Q: The target is the probable chemoreceptor glutamine deamidase CheD from Rheinheimera: MVRPVAPPHVIDMFLQPGEWLIADRDCRIRTLLGSCVSFTCWHAAARIGGMTHFLLPAASAAATELAPGRYADSGLSAMLSDLEKLGLKKNQLQVKIFGGACMFSGKIAQTRQIGQQNIAAARQLIVHHGLNCVAEHVGGFHHRNLIFEVWSGQVWLKQVKND

The starting design is a 70-residue minibinder: MSFEEALRELRRQFRRLGYRLEVEVEGRNAFVKIYDLKTGDWAILVPDFETLEELAERVREVLRNLAASQ

Predicted starting complex, target first:
Amino acid sequence: MVRPVAPPHVIDMFLQPGEWLIADRDCRIRTLLGSCVSFTCWHAAARIGGMTHFLLPAASAAATELAPGRYADSGLSAMLSDLEKLGLKKNQLQVKIFGGACMFSGKIAQTRQIGQQNIAAARQLIVHHGLNCVAEHVGGFHHRNLIFEVWSGQVWLKQVKND
Amino acid sequence: MSFEEALRELRRQFRRLGYRLEVEVEGRNAFVKIYDLKTGDWAILVPDFETLEELAERVREVLRNLAASQ
Repeated sequence: MVRPVAPPHVIDMFLQPGEWLIADRDCRIRTLLGSCVSFTCWHAAARIGGMTHFLLPAASAAATELAPGRYADSGLSAMLSDLEKLGLKKNQLQVKIFGGACMFSGKIAQTRQIGQQNIAAARQLIVHHGLNCVAEHVGGFHHRNLIFEVWSGQVWLKQVKND
Repeated sequence: MSFEEALRELRRQFRRLGYRLEVEVEGRNAFVKIYDLKTGDWAILVPDFETLEELAERVREVLRNLAASQ
């Protein structure tokens, strides 16, 4: 197993679907993605990061108000707002996009569309907010285990095998 | 040294530590796969970089970390 050297006091965090987190350089954020998409945001000078895990591109205003993290725009906007409150501006962030897999072979075209719709939504939001997207790993047919190391801004992933 | 020459040297150095290194560059994206030859596990680094020299340095950082944990 490949293991980068962590700080002595790593705080491990798990990001659930529909959540977002802000974390400092002592933290490592993990999540598991199928058709869902995550943004990672990293402020290099502050060593502060944010991560989202959204499920769908958009929904009604009522649904969005109830659970903003479930949707691409509202989840990203909430995370960016939290970073702004810390004095970290959008143009200072290094952003990456992950996920959007098609989870079913030969079954439901709707599920394949959801992953691709989430990817398209994420890319549109990058342009809309003027974000510096520096990498992406999206699409395909397998889950992704993500590890976001906030101390370095590095993201590791492993596409999950059939076990 | 060219990027391709750097990768050849890095692949040899990873191999000596028991890892297979695969690097794929697609436009602004790179995917650095590190396969542990003893266990069969792997992980992919998705680095940020602006130049191929920076990408090679990101891979060297991984190598140094792996060497230190030997």

How does it sit on the target?

A: Every structure and binding outcome here is computed, not measured. The binder's third strand pairs with a target strand, with backbone hydrogen bonds from I44 to target L157 and from V46 to target V155. Binder I34, A43, L45 and V62 gather around target W156. Binder D41 and D48 form salt bridges with target K158 and K96, respectively.

Q: With N29D/L45F/V46S, does the binder become less sticky toward the target?

A: Yes, far less sticky in the prediction. In the baseline, N29 rests on target A135, L45 on target Q154 and W156, and V46 on target F98. The candidate has no reliable pose. Serine may give up nonpolar packing and phenylalanine may crowd the site, but no single mutation can be blamed.

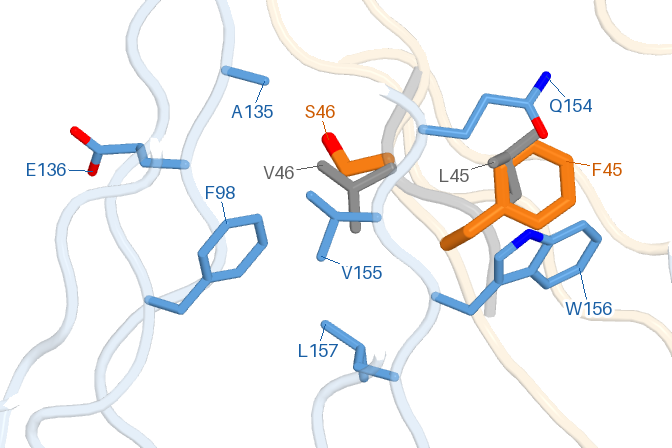
V46S and L45F overlaid on the earlier pose near target F98, Q154 and W156, with old side chains gray, new ones orange and target residues blue. Here and below, any dashes link polar atoms that lie close in one sampled model; some don't hold up in repeat predictions, and the text doesn't count them.

Q: Does Y19A/G40A/W42L improve or worsen binding?

A: It greatly worsens predicted binding. Binder Y19 lies against target V2, W42 grazes target K158 and Q159, and G40 has no lasting contact. After mutation, the binder cannot be placed with confidence. Shrinking the aromatics or replacing the flexible glycine might disturb its sheet.

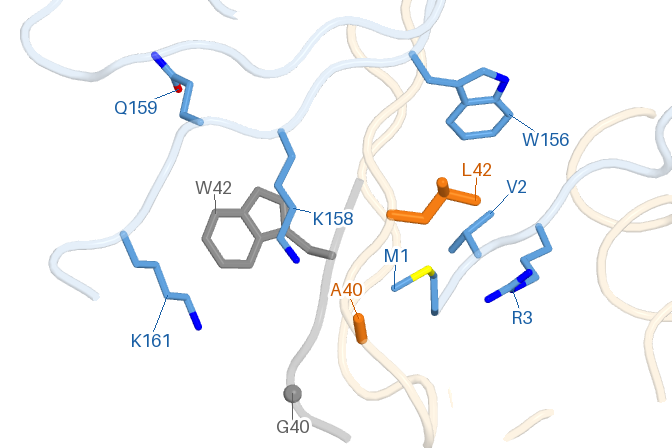
W42L and G40A overlaid on the earlier pose, near target V2, K158 and Q159.

Q: How's binding affected by R58I?

A: Negatively, as modelled. R58, on the binder's second helix, has no consistent target partner, whereas isoleucine packs against target R3. Binder D48 and E54 also engage that arginine, while D41 loses its salt bridge to target K158. New contacts need not add up to a better design.

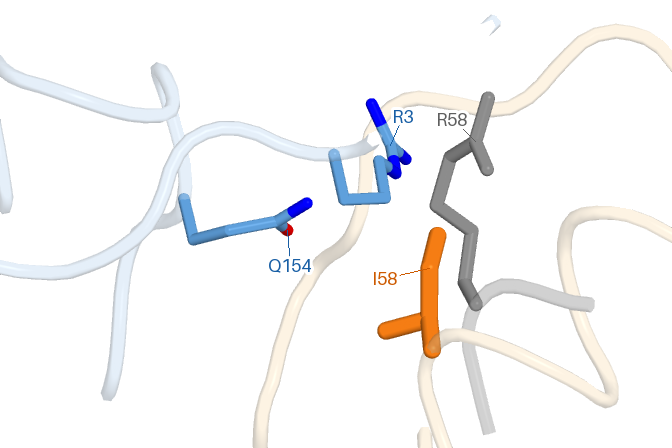
R58I with target R3 and Q154.

Q: Does D36G/L45M/E61N strengthen the binder's hold?

A: No, the predicted hold is much weaker. Binder D36 and E61 only brush target M1 and Q154, while L45 packs against target Q154 and W156. No dependable pose remains. Flexible methionine may fit less well, or glycine may loosen the second strand.

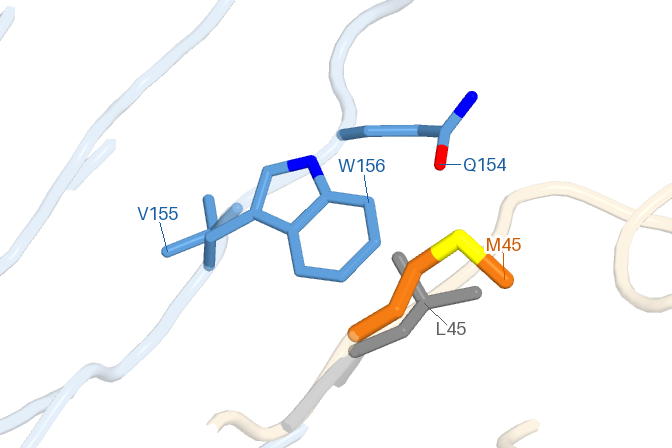
L45M beside target Q154, V155 and W156.

Q: Is the binder less sticky with I34N?

A: Yes, it is expected to be far less sticky. I34, on the second strand, contacts target V2 and W156, and the asparagine candidate has no clear placement. A polar amide probably suits this greasy patch poorly, since burying it costs hydrogen bonds to water.

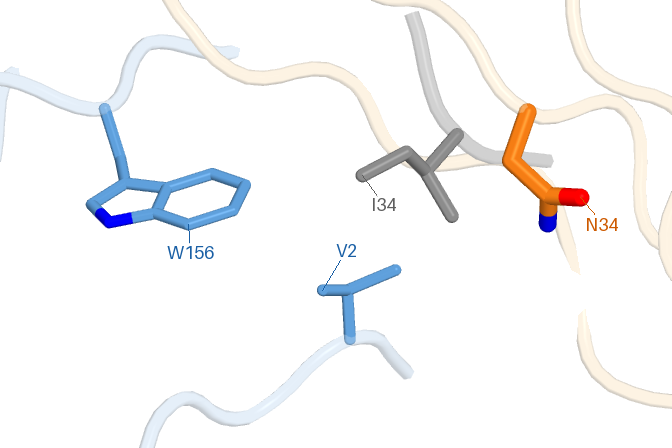
I34N overlaid on the earlier pose, with target V2 and W156.

Q: Can you tell me whether L45V improves or worsens binding?

A: It worsens computed binding sharply. Leucine's packing against target Q154 and W156 gives way to an uncertain pose. Valine is also hydrophobic and favors strands, so this position seems to need leucine's particular reach and shape.

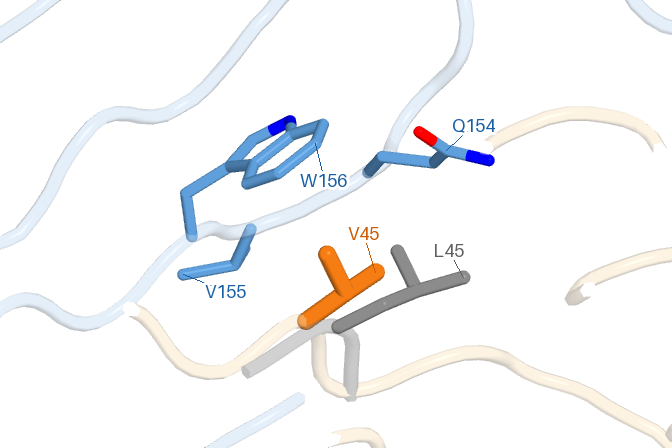
L45V beside target Q154, V155 and W156.

Q: How does E50G affect binding?

A: Very positively, by prediction, and this candidate becomes the baseline. Neither residue at this loop position keeps a target contact. Elsewhere, binder V46 gains packing against target H137, and N29 leaves target A135. Glycine might let the loop relax, but the contacts don't explain so large a gain.

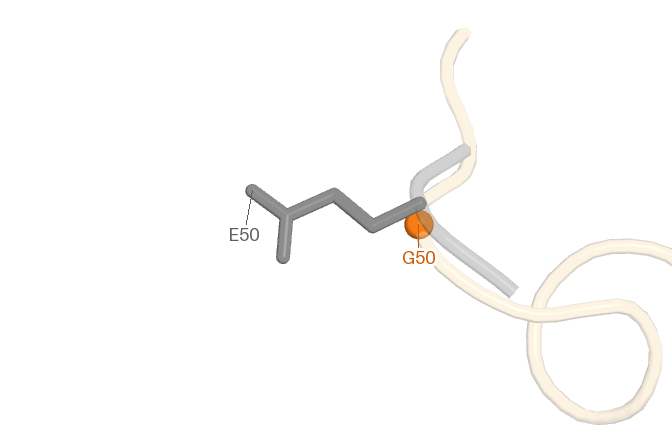
E50G, with no target residue near enough to draw.

Q: Does adding R16E/W42F/D48F strengthen the hold?

A: No, modelled binding gets far weaker. In this baseline, binder W42 lies against target K158 and Q159, D48 pairs with target R3 and touches target V134, and R16, on the first helix, has no regular partner. The candidate finds no convincing pose. Losing the aspartate's charge or the tryptophan's broad ring could contribute.

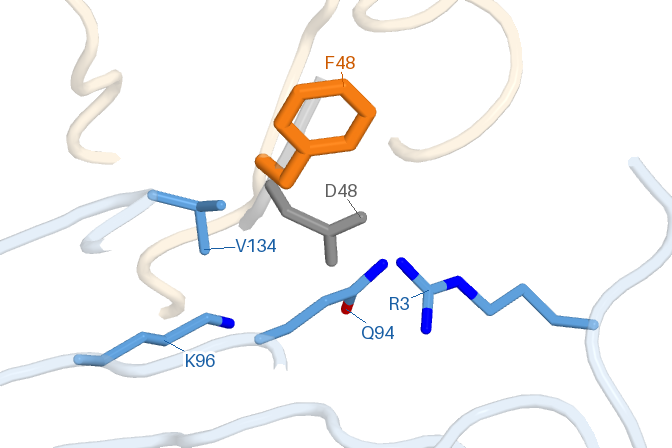
D48F overlaid on the earlier pose, near target R3, K96 and V134.

Q: With G50 in place, does R58I make the binder less sticky?

A: Yes, much less sticky in the model. Binder R58 now packs against target R3, bringing like charges together. Removing that repulsion sounds helpful, yet isoleucine leaves the pose unresolved. Perhaps arginine better suits the binder's helix surface.

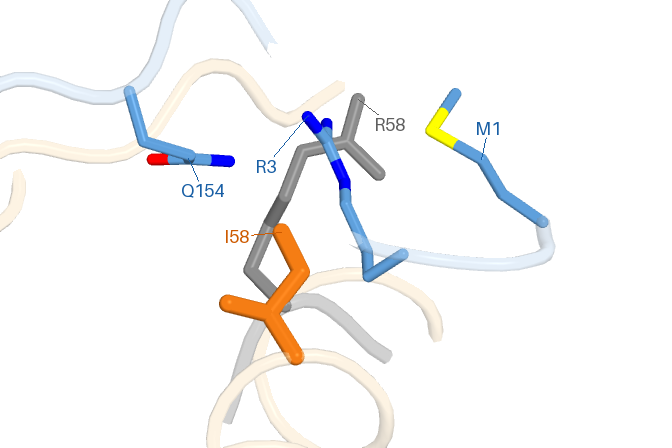
R58I with target M1, R3 and Q154.

Q: Does R58H improve or worsen things?

A: It worsens predicted binding. Histidine trades the contact with target R3 for a hydrogen bond to target Q154, while binder R28 loses its bond to the backbone of target C133. Again, relieving the repulsion brings no net benefit.

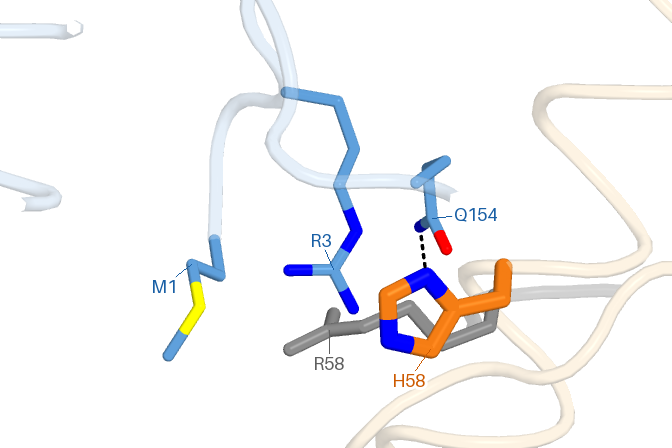
R58H with target M1, R3 and Q154.

Q: How's binding affected by I44T?

A: Positively, in the prediction, so T44 joins G50 in the baseline. Threonine, branched like isoleucine and comfortable in strands, keeps both the backbone pairing and the packing with target L157. Binder D41 and A43 pick up contacts with target M1, which may explain the gain, although E61 leaves target R3.

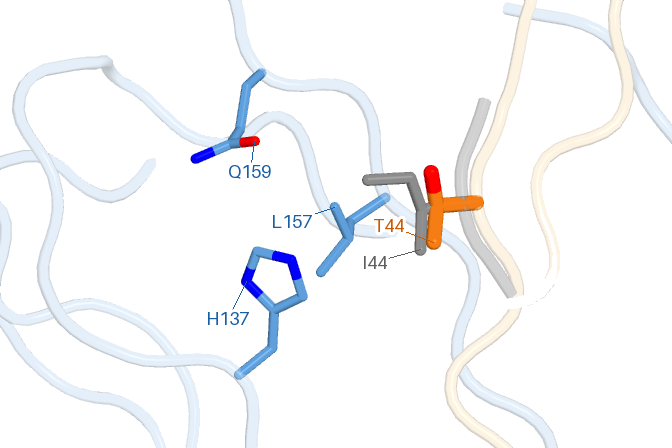
I44T near target H137, L157 and Q159.

Q: Does N29Q/T44I/R58I strengthen the grip?

A: No, the computed grip is weaker. Q29 keeps asparagine's hydrogen bond to the backbone of target E136 and adds packing against target A135. I44 still pairs with target L157, and I58 meets target R3 where arginine skimmed target Q154. Binder D48 gains a salt bridge to target K96, but D41 loses target M1 and K158, which may outweigh it.

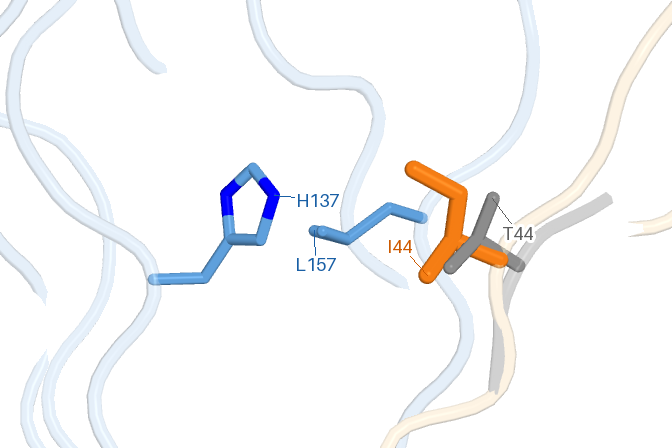
T44I beside target H137 and L157.

Q: With N29Q/T44I/D48N, does the binder become less sticky?

A: No, it is predicted to be stickier, and this becomes the baseline. Q29 again adds target A135, and I44 keeps target L157. Where D48 rested on target V134, N48 hydrogen-bonds to target K96 and the backbone of target S152 and G153. The pose shifts: binder W42 pairs with the backbone of target Q159, and D41 leaves target M1 and forms a salt bridge with target K161. Asparagine can both donate and accept hydrogen bonds, which plausibly helps, but no candidate isolates D48N.

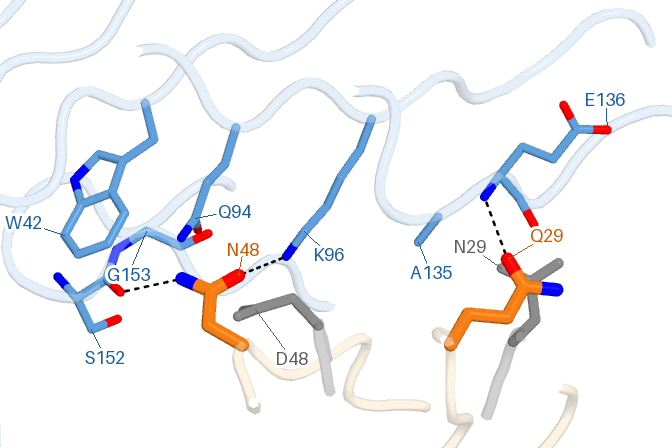
D48N and N29Q with target K96, A135, E136, S152 and G153.

Q: Does D41N/P47I/E61I improve or worsen binding?

A: Neither; the prediction looks about neutral, and the baseline stays. The pose is different, though. Binder position 41 trades target Q159 and K161 for target D24 and D26. Position 47 goes from grazing target K96 and Q154 to packing against target E19, and position 61 brushes target Q16 instead of P4. This says little about how these mutations suit the original site.

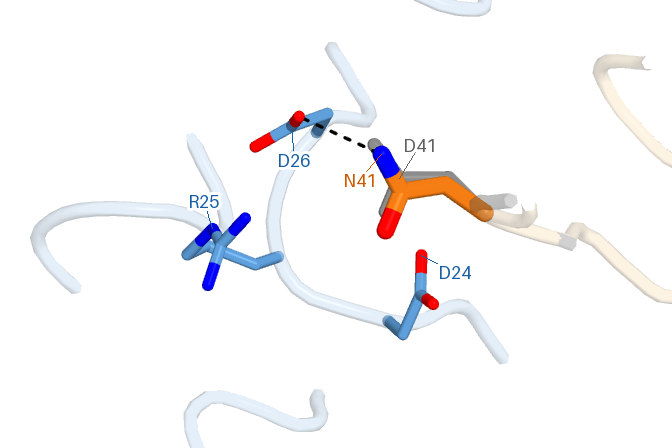
D41N near target D24, R25 and D26, with the old binder overlaid on the new pose.

Q: How does D41N/A43V/L45I affect binding?

A: Very negatively, as computed. N41 again moves to target D24 and D26. Binder positions 43 and 45 both abandon target W156, with V43 settling around target I11, M13 and L21, and I45 on target E19 and L21. Branching close to the backbone may fit poorly against the tryptophan, though the effects can't be separated.

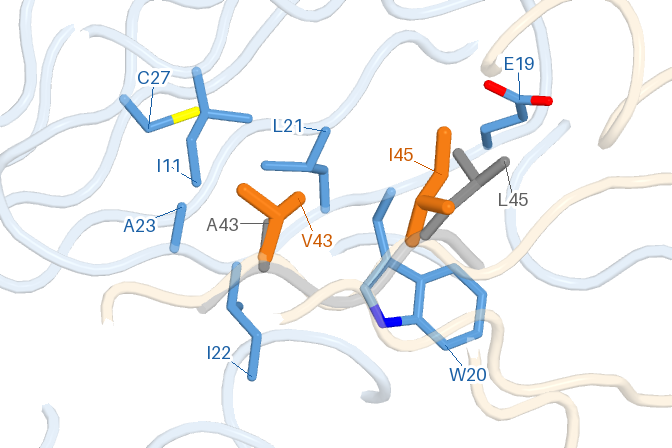
A43V and L45I near target I11, E19 and L21, with the old binder overlaid on the new pose.

Q: Does D41T/N48V/V62Y strengthen the hold?

A: No, it is expected to weaken greatly. The baseline has D41 paired with target K161, N48 bonded to target K96, S152 and G153, and V62 against target W156. The candidate has no trustworthy pose. Threonine lacks the charge, valine lacks the amide, and tyrosine may be too bulky, so any of them could matter.

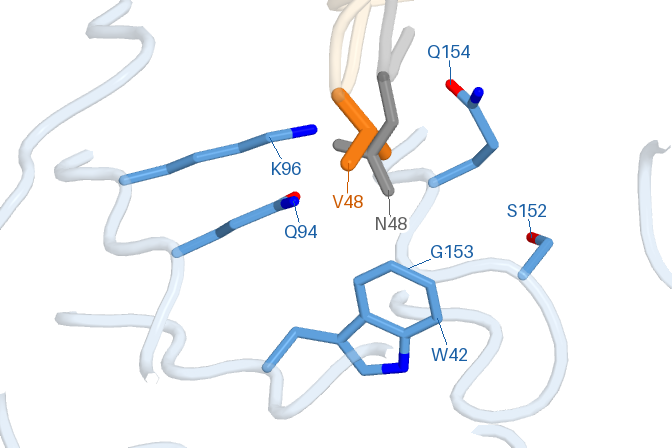
N48V near target K96, S152 and G153.

Q: Which design comes out best overall?

A: The one carrying N29Q/D48N/E50G, with position 44 back at isoleucine. It is predicted to bind far better than the start, with a confidently modelled interface: MSFEEALRELRRQFRRLGYRLEVEVEGRQAFVKIYDLKTGDWAILVPNFGTLEELAERVREVLRNLAASQ

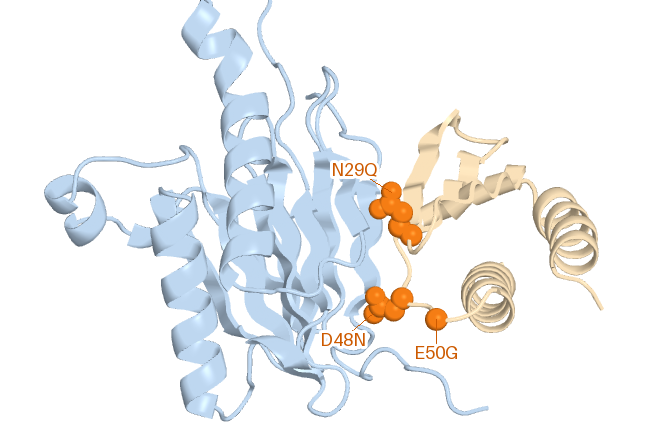
The final complex, with the target pale blue, the binder pale orange and the changed side chains of N29Q/D48N/E50G as orange spheres.

Q: What does this target want from a binder?

A: The predictions favor a strand that extends the target's sheet, with binder W42, I44 and V46 pairing with target Q159, L157 and V155. Position 44 accepts isoleucine or threonine. Around target W156 they favor closely fitted nonpolar side chains, namely binder I34, A43, L45 and V62, while V46 covers target F98 and F31 covers target H137.

At the edges, the favored design has hydrogen-bonding side chains at binder positions 28, 29 and 48, an acid at 41 facing a target lysine, and glycine at 50. The predictions argue against polar asparagine at 34, shortening L45 to valine, or replacing R58 with isoleucine or histidine. Greasy residues at 48 and extra bulk around target W156 also look unfavorable, though that evidence comes only from combined mutations.